# A Helical Minibinder Against an ArsR-Family Regulator

The target was a transcriptional regulator of the ArsR family.

Target sequence: MKGTPIMNQKELEHDEIKILQETLLAEDEYTDLSMLFKMFADPTRLRIFTILSHQTVCVDDLAEILGMTQSAVSHQLASLRKMNLVRSSKVGKNAYYQLADSHVMQIFSQALDHVKE

Starting binder sequence: SKMIRWLISLLKDMVGWLKSAIERIKADGVDMSEEEKRELIRQYRRMIRAAQKWIERLEKLLQ

Structure prediction before any mutation:
């Protein structure tokens, strides 16, 4: 008999281990999921998403809000646009940015709701 | 089970975003070469398939 831990935890039996192993996805599928989550899991990107979830903003204002240089913000936004996480429109000489669609908004909103619980 | 339902909902929104992103990449006027478009679409399709499989496994845990 294996020892019972004080916290009522015990080691799994071999058949239980096999059942859990069969629950796993393929390793390459976890690689793809990891890449998907990495698209969102960046502090600078998340700060940008926070602002854009409230309103459309230009690069100058976003840089001021975030305390970043315009060059750094522009670089981040160009990357996010190529990934289709944000979209832009021009008004005169200024480019204004917003979240790409309602799905991006919902992804961020769900994460915020969970953190605030 | 609250965490599982939350993760399923998050993954479904990620799949929705990926499908919408693929359609935008295919659209005219996108600033990418045809090779860049094909590579990104392929990557996003792999992510969709993996996410859908994970959703299926998570939904079985709720049964």
């Amino acid at each position: 008999m294996k020892g019972t831990p004080i916290m009522n935890q015990k080691e799994l039996e071999h058949d239980e281990i096999k059942i859990l192993q069969e629950t796993l996805l393929a390793e390459d599928e976890y690689t793809d999921l990891s890449m998907l989550f990495k698209m969102f899991a960046d502090p600078t990107r998340l700060r940008i998403f926070t602002i854009l979830s409230h309103q459309t903003v230009c690069v100058d204002d976003l840089a001021e809000i975030l305390g970043m240089t315009q060059s750094a913000v522009s670089h981040q936004l160009a990357s996010l646009r190529k990934m289709n996480l944000v979209r832009s429109s021009k008004v005169g000489k200024n480019a204004y940015y917003q979240l790409a669609d309602s799905h991006v908004m919902q992804i961020f909103s769900q994460a915020l709701d969970h953190v605030k619980e | 089970s609250k965490m599982i339902r939350w993760l399923i909902s998050l993954l479904k929104d990620m799949v929705g975003w990926l499908k919408s992103a693929i359609e935008r990449i295919k659209a005219d006027g996108v600033d990418m070469s045809e090779e860049e478009k094909r590579e990104l679409i392929r990557q996003y399709r792999r992510m969709i398939r993996a996410a859908q499989k994970w959703i299926e496994r998570l939904e079985k845990l709720l049964q």

Every structure and change in binding described here was predicted by computation, and none was measured.

## Along the first helix

The first design combined D13E, M14A and R46H, and its predicted effect on binding was unfavorable. Binder Met14 had nestled among target Leu36, Phe37, Phe40 and Ile107, whereas alanine reached only Leu36. Binder Glu13 hydrogen-bonded to target His103 in place of Gln110, and binder His46 gave up arginine's salt bridge to target Asp32. Lost hydrophobic packing was a plausible cause, although the mutations were not separated. The starting design remained the incumbent.

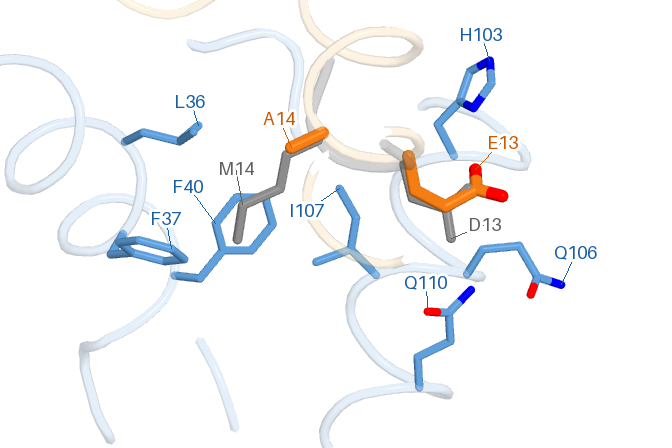
D13E and M14A, with old side chains in gray and new ones in orange, beside target residues in blue, including Leu36, Phe40, His103 and Gln110. Each close-up shows one of several predicted models, with close polar atoms joined by dashes; the text counts only contacts that most of the models share.

L18V greatly weakened predicted binding. Binder Leu18 had rested against target Leu36, which the shorter valine only grazed, and binder Arg24 lost its hydrogen bond to the backbone of target Asn84. Leucine's reach and shape appeared to matter here.

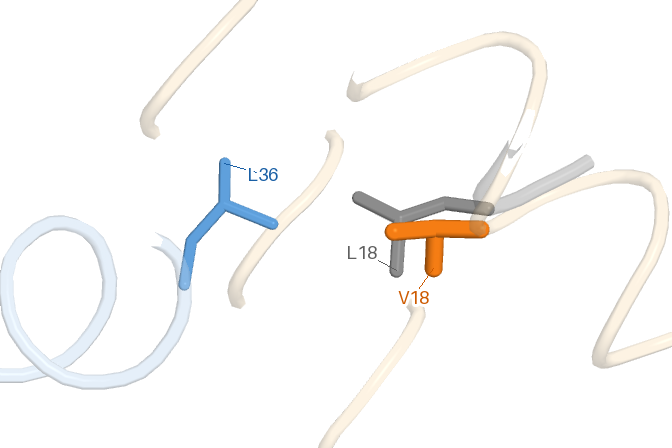
L18V beside target Leu36.

The computed affinity of the K2P, L18I and R24V variant sank far below the incumbent's. Binder Ile18 still met target Leu36, but the salt bridges from binder Lys2 and Arg24 to target Glu117 and Asp101, respectively, disappeared, as did the arginine's hydrogen bond to target Asn84. Leaving those acidic groups unpaired may have been costly, though no single mutation could be blamed.

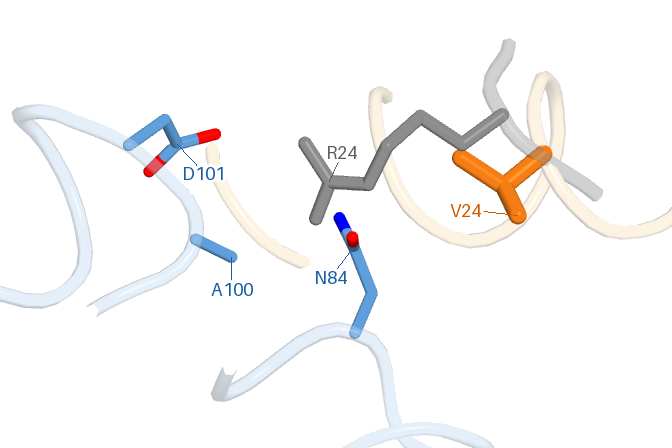
R24V near target Asn84, Ala100 and Asp101.

Predicted affinity following L7Y, L18Q and A21D turned out much lower. Binder Leu7 had brushed target Phe37, while binder Leu18 and Ala21 had lain against target Leu36 and Asn84. The variant could not be placed reliably on the target, so a penalty for burying polar groups was only a conjecture.

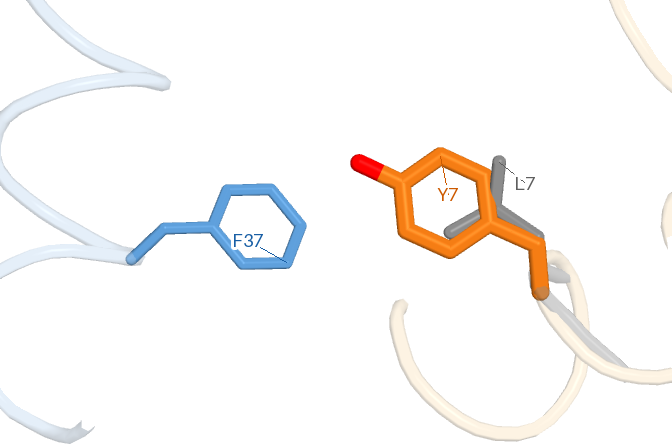
L7Y near target Phe37, with the variant laid onto the earlier design's pose.

G16Q left the design about as good a binder in the prediction. Glutamine leaned on target His103, which glycine had scarcely reached, but binder Trp17 lost contact with that histidine and binder Asp13 with target Ile107. Gain and loss may have cancelled, and the incumbent stayed.

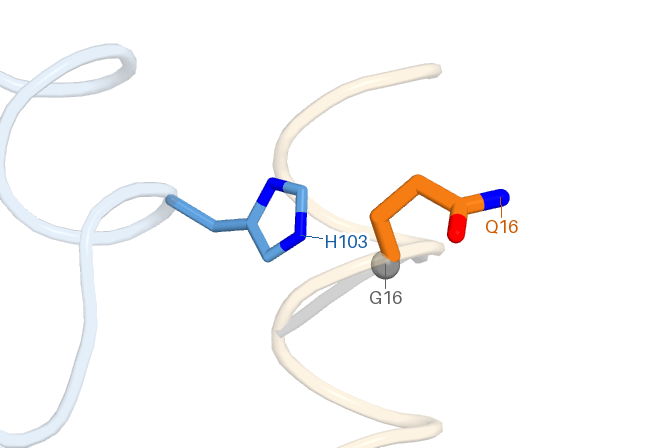
G16Q beside target His103.

## The second helix and the connecting loop

The modelled effect of W54L was favorable, making this design the incumbent. Binder Trp54 had contacted target Leu25, Leu33 and Phe37. Leucine kept the first two partners, and binder Arg57 gained a hydrogen bond to the backbone of target Glu22. A smaller aliphatic group perhaps fitted the target's leucines more comfortably.

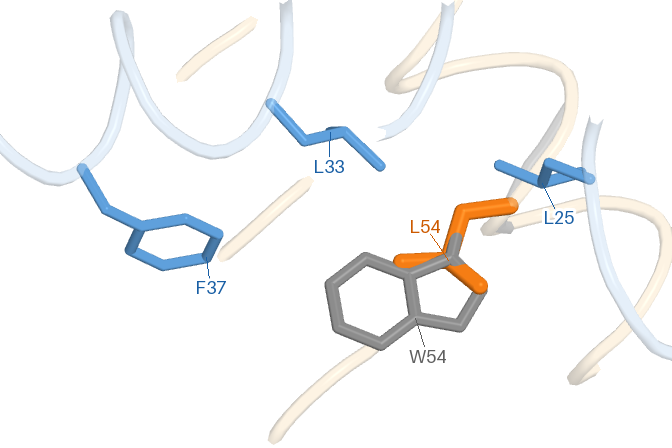
W54L among target Leu25, Leu33 and Phe37.

Together, W6N, R46Y and M47I sharply weakened predicted binding. In the incumbent, Trp6 had engaged target Gln110 and His114, Arg46 had paired with target Asp32, and Met47 had covered target Met35, Leu36 and Met39. No dependable bound arrangement emerged for the variant, so the loss could not be traced to particular contacts.

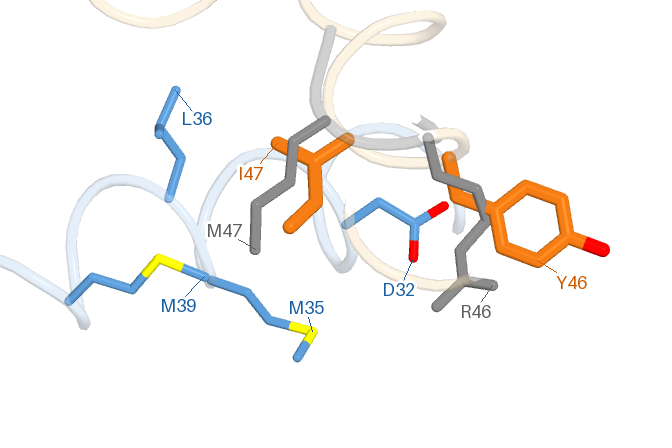
M47I and R46Y near target Asp32, Met35, Leu36 and Met39.

The R57H variant's expected affinity stayed about level with the incumbent's. Binder Arg57 had hydrogen-bonded to the backbone of target Glu22 and Leu24 and lain along target Leu25, whereas histidine rested on target Thr23. Those hydrogen bonds apparently added little, perhaps because water competed for them. Arginine was retained.

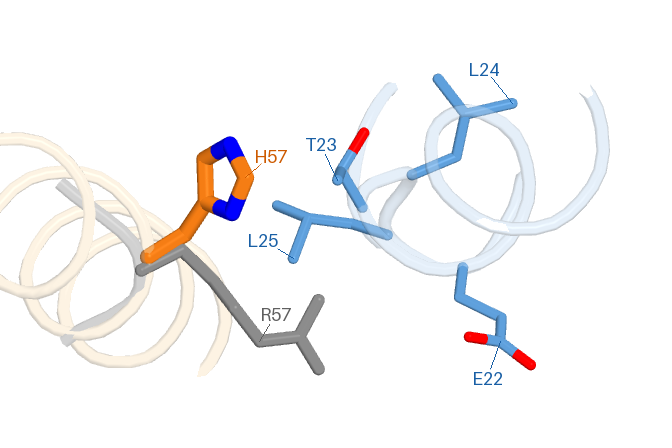
R57H beside target Glu22, Thr23, Leu24 and Leu25.

Computed affinity following M32I was essentially unchanged. In the binder's loop, isoleucine settled against target Lys82, which methionine had only skimmed. The added contact brought no evident benefit, and the mutation was not kept.

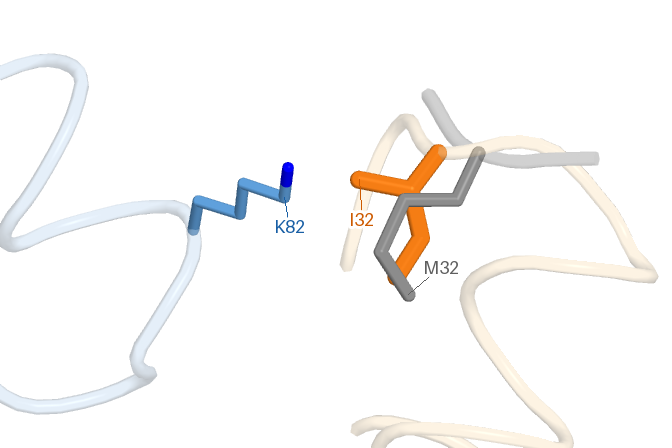
M32I beside target Lys82.

M47A left a much weaker predicted binder. Binder Met47 had spanned target Met35, Leu36 and Met39, while alanine made only glancing contacts, and binder Tyr44 lost its hydrogen bond to the backbone of target Met83. A methyl group was probably too small to cover this hydrophobic patch.

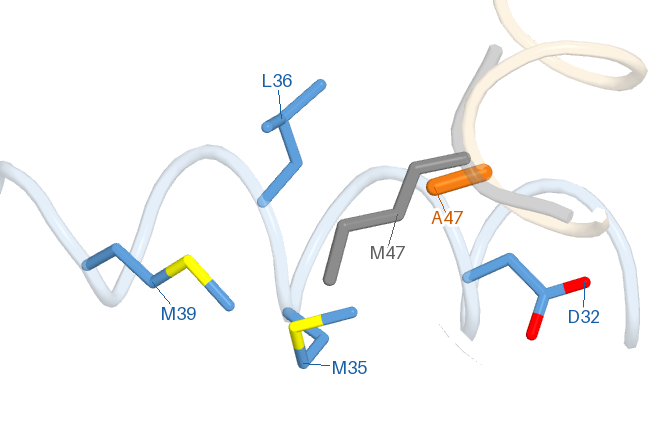
M47A facing target Asp32, Met35, Leu36 and Met39.

The predicted effect of Q43G was neutral, and the incumbent stood. Binder Gln43 had touched target Met35, whereas glycine made no lasting contact, suggesting that this interaction was dispensable.

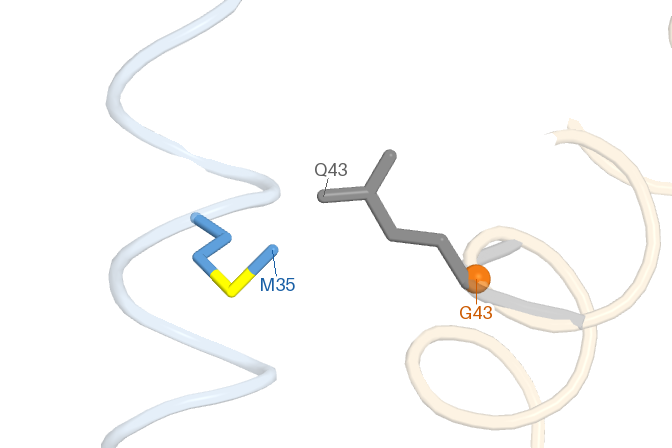
Q43G beside target Met35.

M47F improved modelled binding and joined W54L in the incumbent. Phenylalanine preserved methionine's contacts with target Met35, Leu36 and Met39 and extended to target Asp32. Its broad, rigid ring probably covered the patch more fully, a reading consistent with the loss on shortening this side chain to alanine.

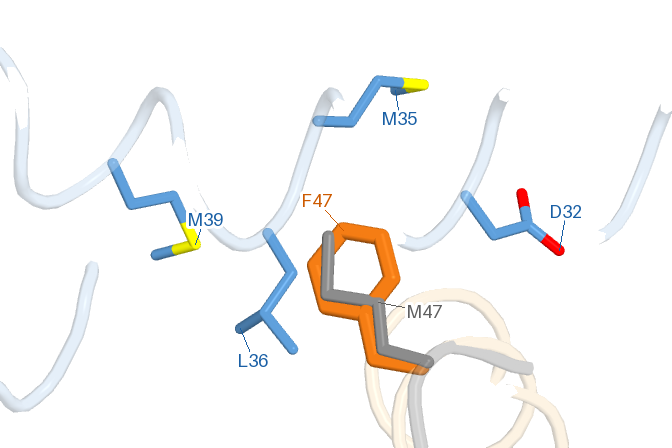
M47F facing target Asp32, Met35, Leu36 and Met39.

## Around target Gln110, Met39 and Asn84

The predicted affinity of the S9T variant remained close to the incumbent's, and serine was kept. Binder Ser9 had hydrogen-bonded to target Gln110, while threonine pressed against it instead, and binder Lys53 gained contact with target Leu25. The exchange seemed roughly even.

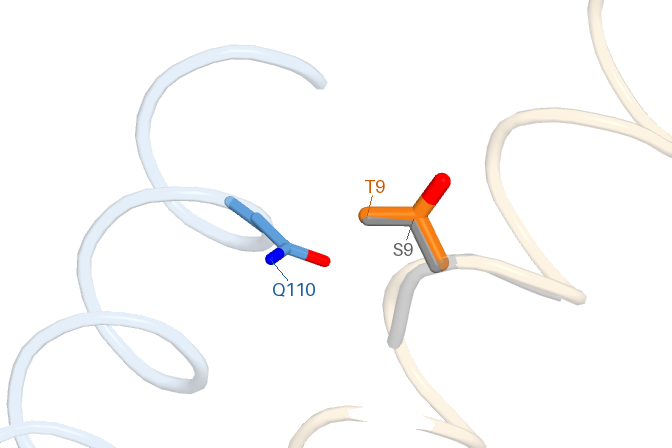
S9T beside target Gln110.

Modelled affinity following Y44I turned out far lower. Binder Tyr44 had lain against target Met39 and hydrogen-bonded to the backbone of target Met83, but isoleucine held no stable contact. Binder Trp17 also changed partners, and binder Phe47 lost target Leu36. The shorter, branched side chain presumably could not bridge the gap that the ring had filled.

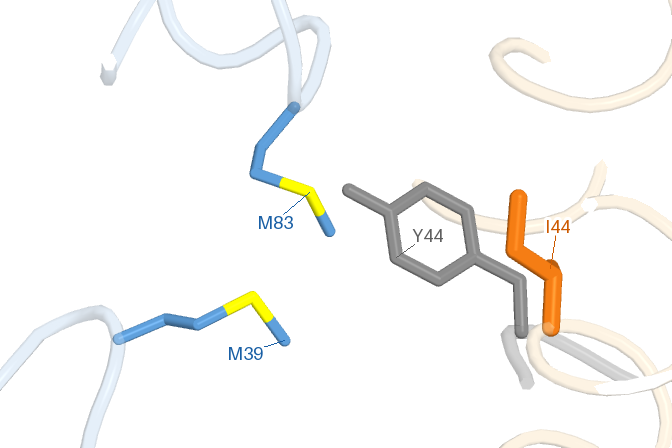
Y44I near target Met39 and Met83.

The combination of L7F, D13S and W17F had a favorable predicted effect, and all three entered the incumbent. Binder Phe7 reached target Phe37, where leucine had made no lasting contact, and binder Leu11 also engaged that residue. Binder Ser13 kept the hydrogen bond to target Gln110 but shed aspartate's contacts with target Gln106 and Ile107.

Binder Phe17 occupied tryptophan's pocket, lined by target Met39, Phe40, Asn84, Leu85, His103 and Val104. It could not hydrogen-bond to the Asn84 backbone, but binder Arg24 now did. Fuller burial of target Phe37 was a possible source of the gain, though no mutation was tested alone.

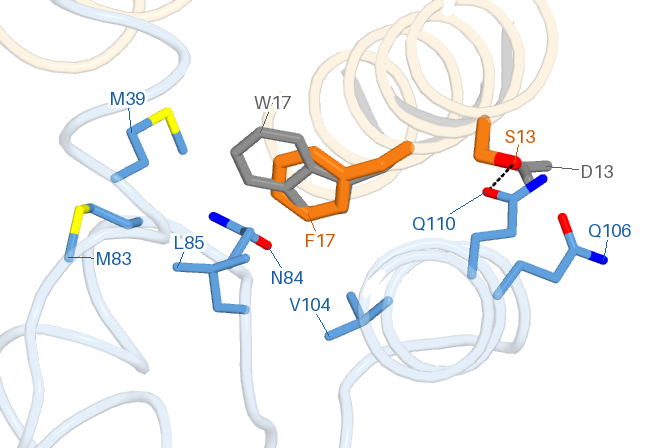
W17F and D13S near target Met39, Asn84, Leu85, Val104 and Gln110.

Y44F had no appreciable effect on computed binding and was not adopted. Phenylalanine stayed against target Met39 without the hydrogen bond to target Met83, while binder Ser20 and Ala21 regained contacts with target Asp101 and Asn84. Set beside Y44I, this suggested that the ring mattered more than its hydroxyl.

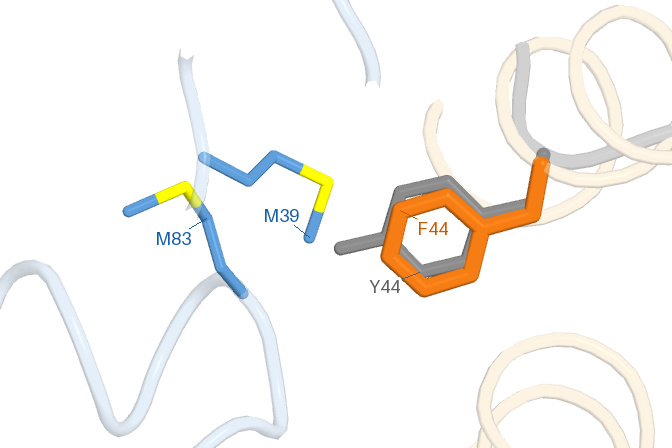
Y44F near target Met39 and Met83.

The F17N variant's predicted affinity fell far below the incumbent's. Binder Phe17 had filled the largely hydrophobic pocket around target Phe40, Leu85 and Val104, and with asparagine the binder found no trustworthy placement. A small polar amide was probably a poor substitute for the nonpolar surface of either aromatic ring.

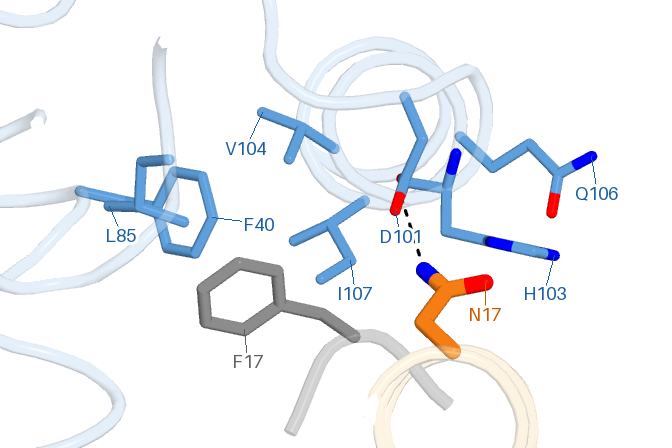
F17N near target Phe40, Leu85, His103 and Val104.

Expected affinity following S20A was about the same, and serine remained. Both side chains only grazed target Asp101 and His103, so there was apparently little to gain or lose.

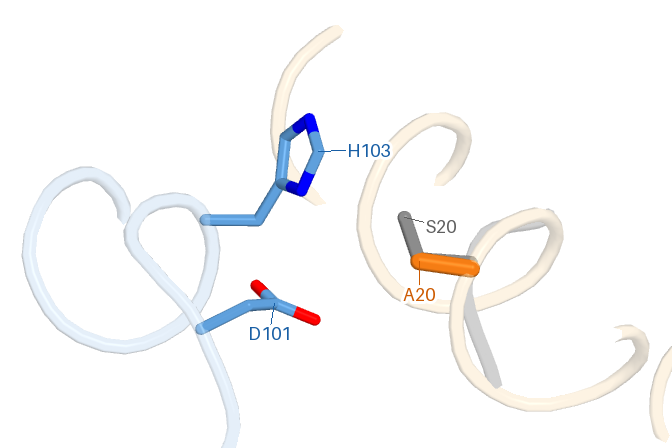
S20A near target Asp101 and His103.

A21L left a weaker binder in the prediction and was dropped. Binder Ala21 had lightly touched target Asn84, and leucine brushed target Met39, Asn84, Leu85 and Asp101 without settling on any. Binder Phe17 traded target Met39 and Asn84 for Asp101 and Ile107, and binder Arg24 lost its hydrogen bond to the Asn84 backbone. The added bulk seemed to displace its neighbors.

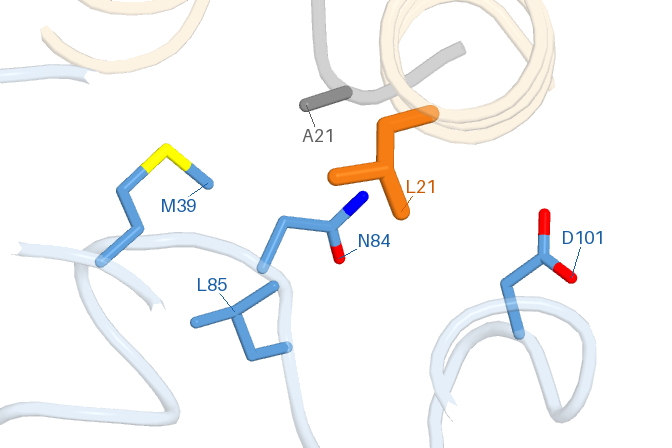
A21L among target Met39, Asn84, Leu85 and Asp101.

## The interface as a whole

The best design carried L7F, D13S, W17F, M47F and W54L, and its predicted binding was far better than that of the starting design.

Final binder sequence: SKMIRWFISLLKSMVGFLKSAIERIKADGVDMSEEEKRELIRQYRRFIRAAQKLIERLEKLLQ

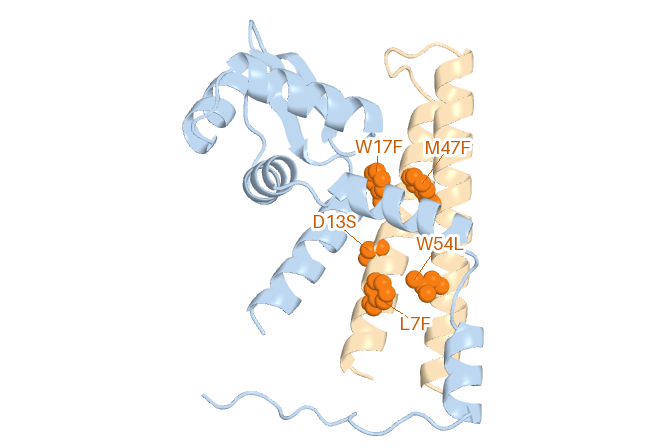
The final complex, with the target in pale blue, the binder in pale orange and the side chains that differ from the start as orange spheres.

The predictions favored a hydrophobic face shared by both binder helices. Its best-supported features were aromatic rings at binder position 17, in the pocket around target Phe40 and Leu85, at 44, against target Met39, and at 47, across target Met35, Leu36 and Met39. Leucine was preferred to valine at binder position 18 and to tryptophan at 54. Binder Phe7 and Met14 extended this face over target Phe37, and binder Arg24 and Arg46 paired with target Asp101 and Asp32, although these four were changed only in combinations.

The predictions disfavored a small polar residue at binder position 17, shortened aliphatic side chains at 18, 44 and 47, and added bulk at 21. The substitutions tried at binder positions 9, 16, 20, 32, 43 and 57 made little difference. Overall, predicted binding appeared to depend more on well-fitted nonpolar side chains than on any single hydrogen bond.